# Reshaping a minibinder along the strand and helices of a Micrococcales protein

The target is a polyketide cyclase/dehydrase/lipid transport protein from Micrococcales, possibly a single domain of it: MKFPRPTAARINVSGDAAPDIVWQRYITPATWSSWSPQIRSVDYPHRTIRAGTAGMVHAIGGVRVPFRIEQVDPDERRWVWAVKPLGLSMRLVHTVEDQAAGSRTGLEVSGPPLVVHGYALASAVALHRLVRR

The starting design is a minibinder of 67 residues: MSKKVKLEFLLLAKLWYLLLKGAGSKIKKITAKAEFDPDTNILTYTYESDTGDFLQIERPYEDDDDD

Predicted complex (target, then binder):
């Protein structure tokens, strides 16, 4: 924590999926609905995410969430995107780390305080599924 | 710690525990901490599970946090 921090929430979840499997799940939008209960489908022009591209998540309840991919670093297994659910901008940083019995995924969410906190809490189910075999 | 902060801190712990249990976690225990940084005016709640999971929530300290 080297900088003054904006309003944010941070989550780390450990599981038994190999880190490369978790990374593939993250970078393949067509598979997001298989581990995230909030996602019905994704409109995106590429098979894997690329920095500087945009898409649309079709979430439960008919909610449409525009997003933009800001960074994808396969060597560090880190990616960053901005999302705008219901017009409320958030920035999400995802990481995947090796662990002895699998992997650990991290999420940092920044944006408006109540939305960030609600999103972080709600992500627990999706992240838990993400890191399981 | 004010009444508002204490209630928020405990509610977030309960909600996170229930969400992890609903996701199939074998969680049994949360270690929890609330901290205030006067240099940044940030209130931070940190929760760690016995299953190795972590949640940290930050917000600015507000005038109505003082009772």
């Amino acid at each position: 924590m080297k900088f003054p921090r904006p309003t944010a929430a941070r989550i780390n979840v450990s599981g038994d999926a190999a880190p490369d499997i978790v990374w593939q799940r993250y970078i393949t939008p067509a598979t997001w609905s298989s581990w995230s209960p909030q996602i019905r489908s994704v409109d995106y022009p590429h098979r894997t995410i690329r920095a500087g591209t945009a898409g649309m998540v079709h979430a439960i309840g008919g909610v449409r969430v525009p997003f933009r991919i800001e960074q994808v670093d396969p060597d560090e297994r880190r990616w960053v995107w901005a999302v705008k659910p219901l017009g409320l901008s958030m920035r999400l940083v995802h990481t995947v780390e090796d662990q002895a019995a699998g992997s650990r995924t991290g999420l940092e969410v920044s944006g408006p305080p109540l939305v960030v906190h609600g999103y972080a809490l709600a992500s627990a189910v999706a992240l838990h599924r993400l890191v399981r075999r | 710690m004010s009444k508002k902060v204490k209630l928020e801190f405990l509610l977030l712990a309960k909600l996170w525990y229930l969400l992890l249990k609903g996701a199939g976690s074998k969680i049994k225990k949360i270690t929890a901490k609330a901290e205030f940084d006067p240099d940044t005016n940030i209130l931070t709640y940190t929760y760690e599970s016995d299953t190795g999971d972590f949640l940290q929530i930050e917000r600015p300290y507000e005038d109505d946090d003082d009772d």

The site has two parts. The binder's third strand pairs with a target strand, with binder F54, Q56 and E58 making backbone hydrogen bonds to target N12, R10 and A8. Alongside it, the binder's first helix rests on a helical stretch of the target that includes L121, V125 and H128.

All the structures and outcomes here come from computation, and none has been checked in the laboratory. Each variant is compared with its parent, the best design up to that point.

## L55R

We begin with L55R, which is predicted to be very harmful. In the parent, this leucine on the binder's third strand lightly touches target R10, I11, A120 and L121. With arginine, the model finds no reliable placement for the binder. A long, charged side chain probably fits poorly among these mostly nonpolar neighbors.

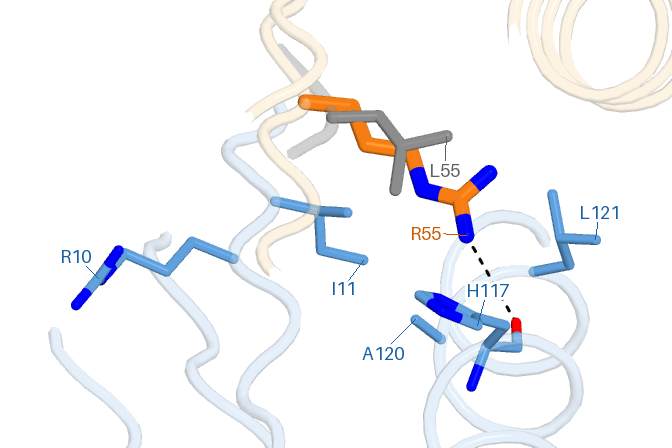
L55R beside target R10, I11, A120 and L121, with the old side chain in gray, the new one in orange and target residues in blue. In every panel, a dashed line is a polar contact in that particular model; the description keeps to bonds found in a majority of the models.

## L55S + E58R

L55S + E58R also comes out far behind in the prediction, and again the complex is uncertain. Serine removes most of the leucine's nonpolar bulk, while arginine puts a positive charge where binder E58 forms a salt bridge with target R10. Either change could be responsible.

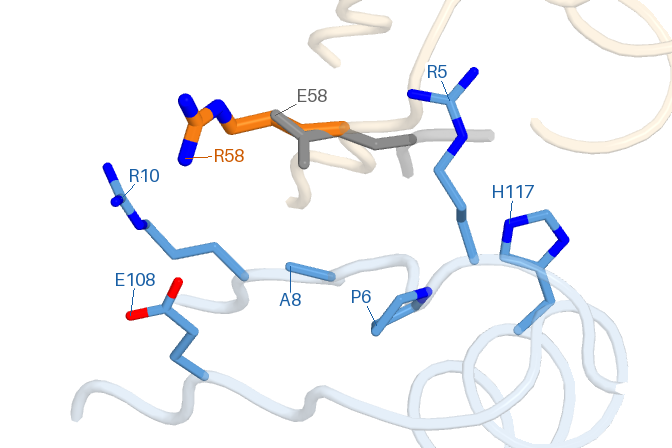
E58R with target A8, R10 and H117.

## L20I

L20I is predicted to be helpful. On the binder's helix, leucine only grazes target A124, whereas isoleucine packs against target H128. Branching closer to the backbone may present a better surface to the histidine ring. Binder D53 loses its contacts with target V13 and S14, yet this variant becomes the parent.

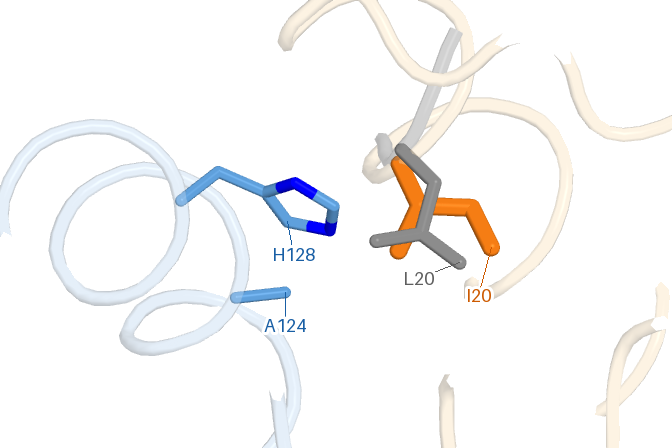
L20I with target A124 and H128.

## E8K + L55Q

With E8K + L55Q, the design ranks worse. Binder position 8, on the helix, has no lasting target contact in either form. Q55 packs against target I11 and hydrogen-bonds to the backbone of target A120. Placing a polar amide here may cost more than those contacts return, though the charge reversal could also matter.

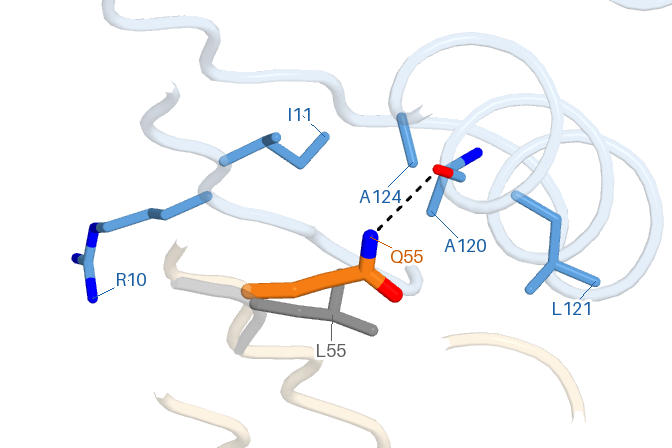
L55Q with target I11, A120 and L121.

## S25G + R59I

The prediction puts S25G + R59I far behind. Glycine in the binder's loop gives up a light touch on target H128, while I59, on the third strand, packs against target H117. The whole binder shifts, losing hydrogen bonds from its G52 to target R104 and from its Q56 side chain to target R10. We cannot tell which change moves it.

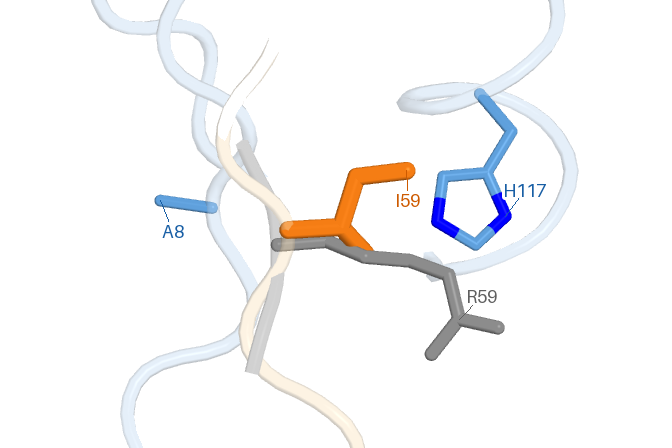
R59I near target A8 and H117, with the old binder laid onto the new pose.

## I57K

I57K ranks far worse. The binder's isoleucine packs against target H117, and with lysine no dependable complex emerges. As at position 55, the likely problem is a charge where the strand needs nonpolar packing.

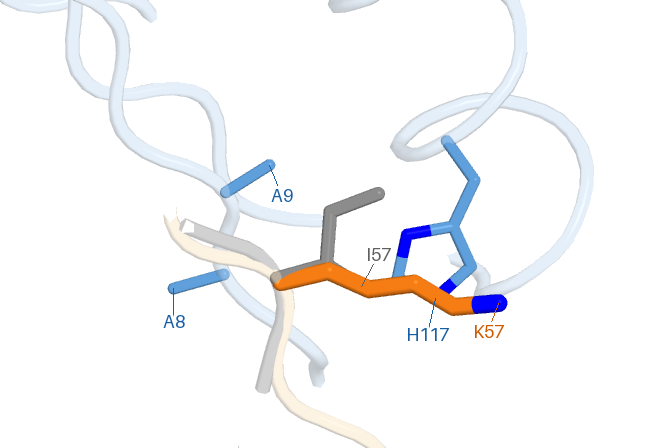
I57K with target A8, A9 and H117.

## L12I + Q56D

L12I + Q56D is predicted to do considerable harm. Binder position 12, on the helix, touches the target only lightly before and after. D56 keeps the backbone pairing with target R10 but loses glutamine's additional hydrogen bond, and no salt bridge replaces it. Aspartate may be too short, and it generally favors strands less, but its effect is not isolated here.

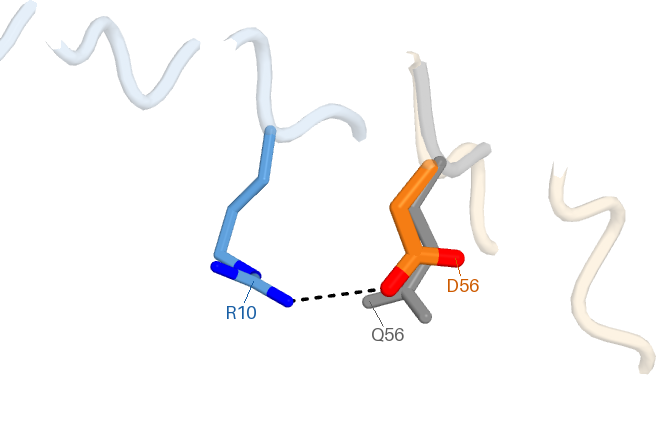
Q56D with target R10.

## F54Y + P60L

Next, F54Y + P60L comes out behind. Tyrosine keeps the binder's backbone pairing and packing with target N12, but no longer packs on target R10. Farther along the strand, leucine loses proline's faint contacts with target R5 and T7. Either loss might contribute.

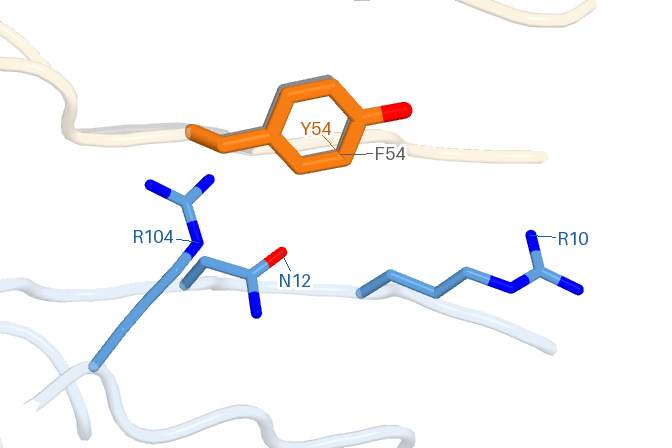
F54Y with target R10, N12 and R104.

## F54M + R59Y

F54M + R59Y ranks worse as well. Methionine preserves phenylalanine's contacts with target R10 and N12. Binder Y59 still brushes target H117, though no longer T7. These small differences do not readily explain the result.

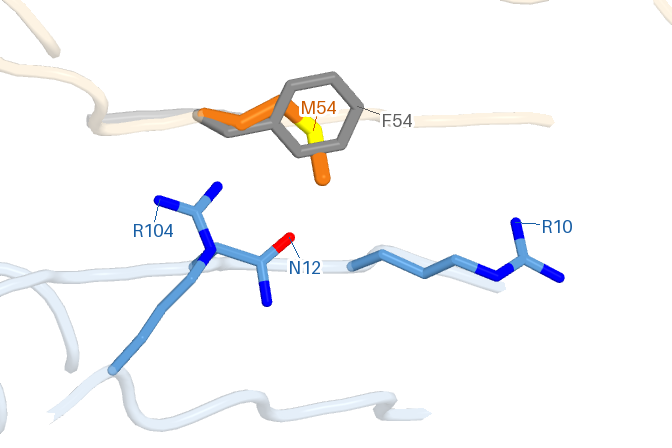
F54M with target R10, N12 and R104.

## E58A

E58A is predicted to be harmless, ranking about level with the parent. Alanine loses the salt bridge to target R10 and keeps the backbone pairing with target A8. The salt bridge therefore seems dispensable, as those exposed to water often are. With no clear gain, the parent stays.

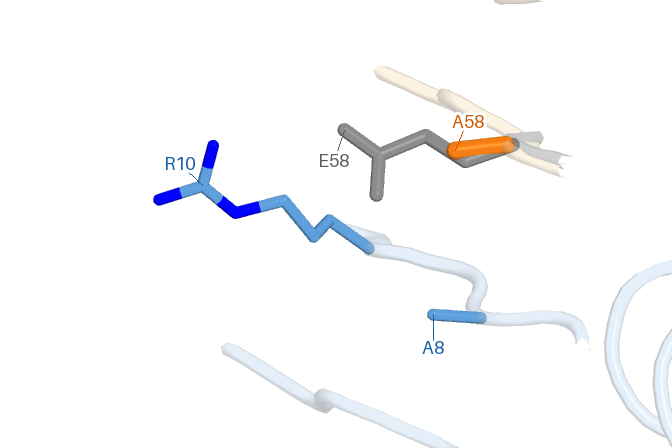
E58A with target A8 and R10.

## G52Q + D53E

G52Q + D53E falls far behind in the prediction. In the parent, the backbone of binder G52 hydrogen-bonds to target R104, and binder D53 to target H128. Neither replacement holds a target contact, and the binder docks differently. This end of the strand may need glycine's backbone freedom, aspartate's shorter reach, or both.

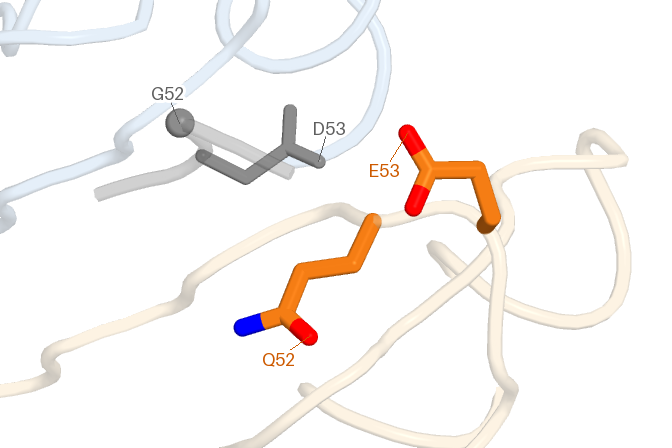
G52Q + D53E, with the old binder laid onto the new pose and no target residue near enough to draw.

## I57L + E58A

I57L + E58A comes out ahead in the prediction. Leucine keeps the packing on target H117 and also reaches target A9. Binder A58 gives up the salt bridge but retains its strand pairing, packs on target A8 and gains a backbone hydrogen bond to H117. Binder R59 now packs on target P113.

Since E58A alone is neutral, the gain probably comes from the leucine, by itself or together with the alanine. Both changes join L20I in the new parent.

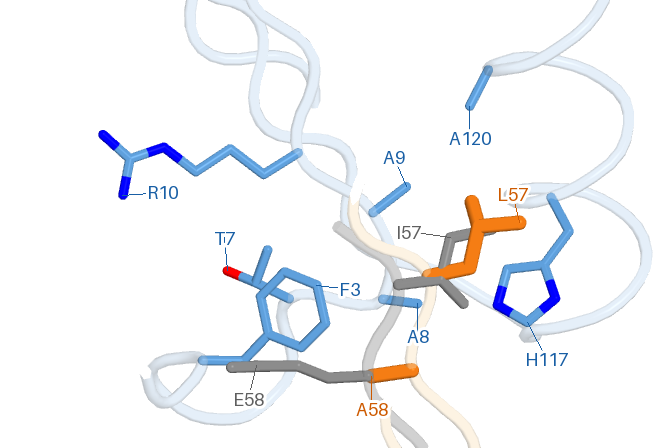
I57L + E58A with target A8, A9, R10 and H117.

## L12Y + R59E

For L12Y + R59E, the ranking is far worse. Binder Y12 packs on target H117 and L121 and hydrogen-bonds to the H117 backbone. Binder E59 trades packing on target P113 and H117 for packing on T7 and a hydrogen bond to H117. Meanwhile, binder A58 loses its packing on target A8 and its bond to H117. The new contacts may be displacing a better arrangement.

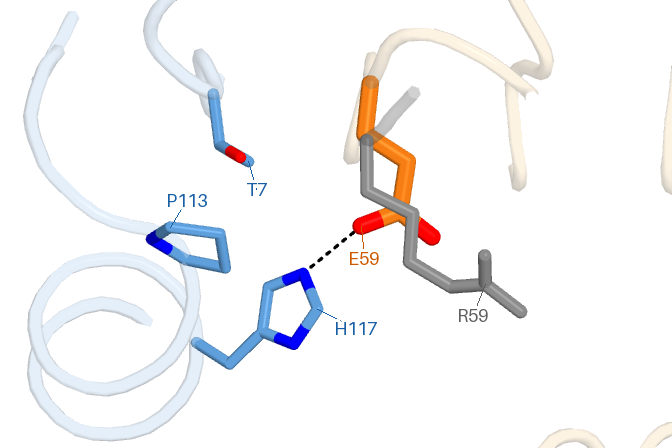
R59E with target T7, P113 and H117.

## F54W + L57Y

F54W + L57Y is predicted to be strongly harmful. Tryptophan keeps the contacts with target R10 and N12, while tyrosine leaves target A9 and packs on T7, V116 and H117. Elsewhere, binder A23 loses target H128, and binder G52 loses its bond to target R104. One or both larger rings may be pushing the partners out of alignment.

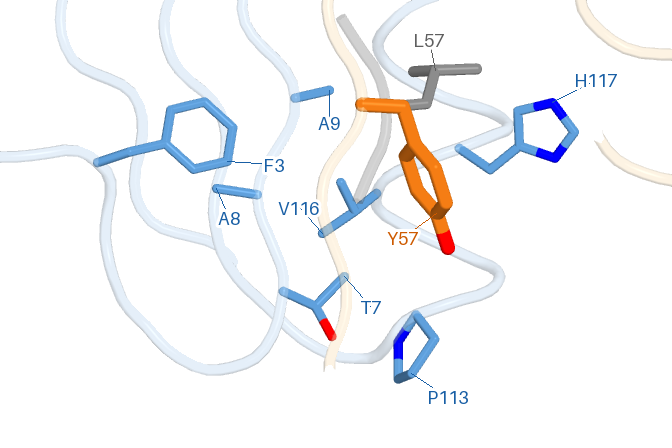
L57Y with target T7, A9, V116 and H117.

## I20V

I20V leaves the ranking about where it is. Valine packs on target H128 just as the binder's isoleucine does. Both branch at the first side-chain carbon, suggesting that this shape matters more than the extra carbon. The parent keeps isoleucine.

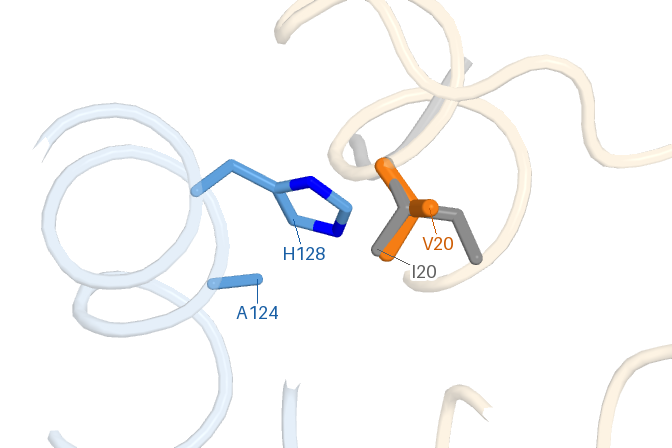
I20V with target A124 and H128.

## D37E

The prediction treats D37E as harmless. This position, on the binder's first strand, makes no sustained target contact with either acid. Binder D53 gains a bond to the target S14 backbone and binder A58 loses packing on target A8, with no clear net effect. The change is not kept.

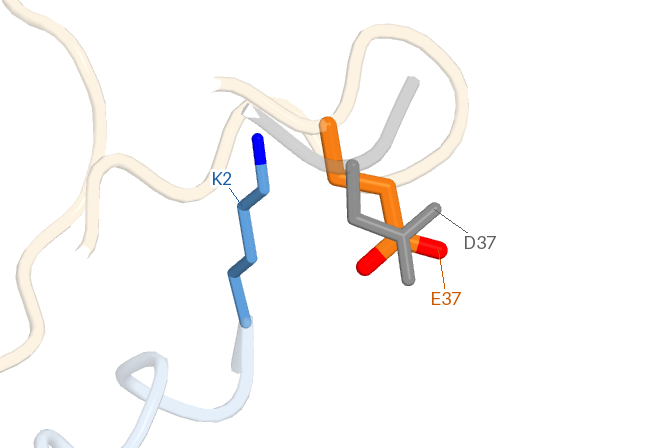
D37E with target K2.

## F54L

F54L ranks about the same as the parent. Leucine keeps the backbone pairing and packing with target N12, but drops the packing on target R10. So neither the aromatic ring nor that contact appears essential, which weakens the lost R10 contact as an explanation for F54Y + P60L. Phenylalanine stays.

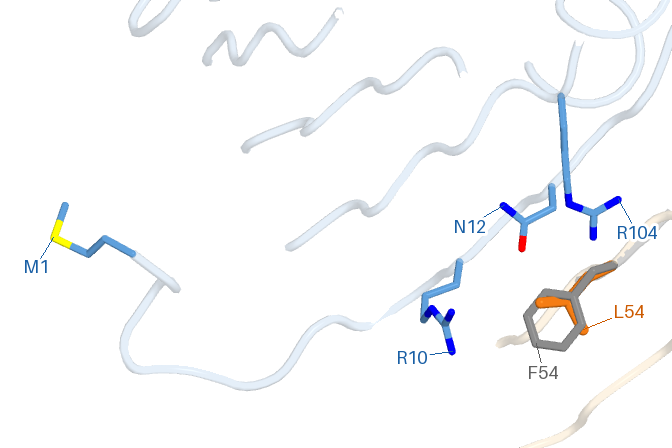
F54L with target R10, N12 and R104.

## A23G + A58V

A23G + A58V makes little predicted difference. On the binder's helix, glycine reduces the packing on target V125 and H128, and the backbone bond to R132, to light touches. Valine preserves alanine's contacts with target A8 and H117. Both changes may be tolerated, or their effects may cancel, and neither is carried forward.

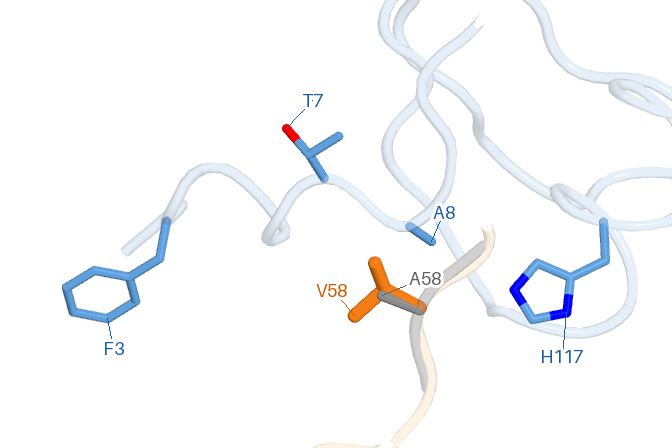
A58V with target T7, A8 and H117.

## L55A + A58D

L55A + A58D comes out far behind in the prediction. Binder A55 still brushes target R10, I11 and L121, but no longer A120. Binder D58 restores a salt bridge to target R10 and adds a backbone bond to target T7, while binder R59 loses target P113. Shrinking the leucine may leave a gap between the partners, although the aspartate could share the blame.

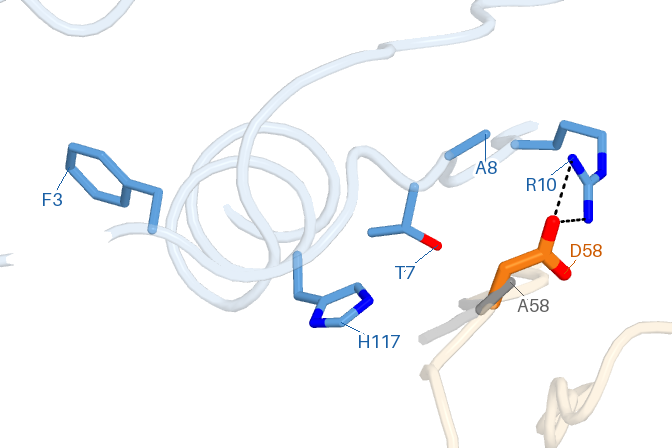
A58D with target T7, A8, R10 and H117.

## The resulting design

The best design overall carries L20I + I57L + E58A: MSKKVKLEFLLLAKLWYLLIKGAGSKIKKITAKAEFDPDTNILTYTYESDTGDFLQLARPYEDDDDD

It ranks far better than the starting design, and its interface is predicted with confidence.

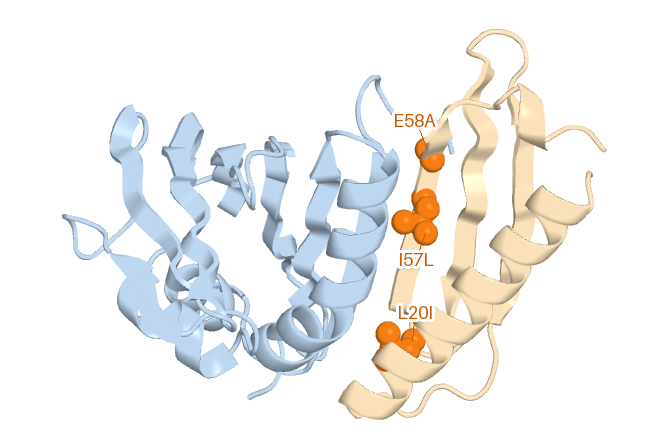
The whole final complex, with the target in pale blue, the binder in pale orange and the side chains that differ from the start as orange spheres.

## What this target wants from a binder

The predictions favor a binder strand whose positions 54, 56 and 58 pair through the backbone with target N12, R10 and A8. Their side chains allow some freedom. Phenylalanine or leucine serves at 54, and alanine or glutamate at 58, with valine apparently tolerated. A salt bridge to target R10 seems unnecessary. Glutamine remains the best-supported choice at 56.

Between these, binder positions 55 and 57 favor medium-sized nonpolar side chains. Leucine at 55 looks important despite its light contacts, since every variant replacing it ranks worse. Leucine at 57 fits against target A9 and H117. Positive charge is strongly disfavored at both.

On the binder's helix, W16 and L19 pack on target L121, though neither is varied here. Position 20 favors isoleucine or valine against target H128, with A23 resting on target V125 and H128.

At the ends of the binder's strand, the predictions support keeping G52, D53 and R59, although these are only ever changed in pairs. The same caution applies to avoiding large rings at 12 and 57. Extra contacts alone are a poor guide: what the predictions favor is nonpolar packing that fits without disturbing the paired strands.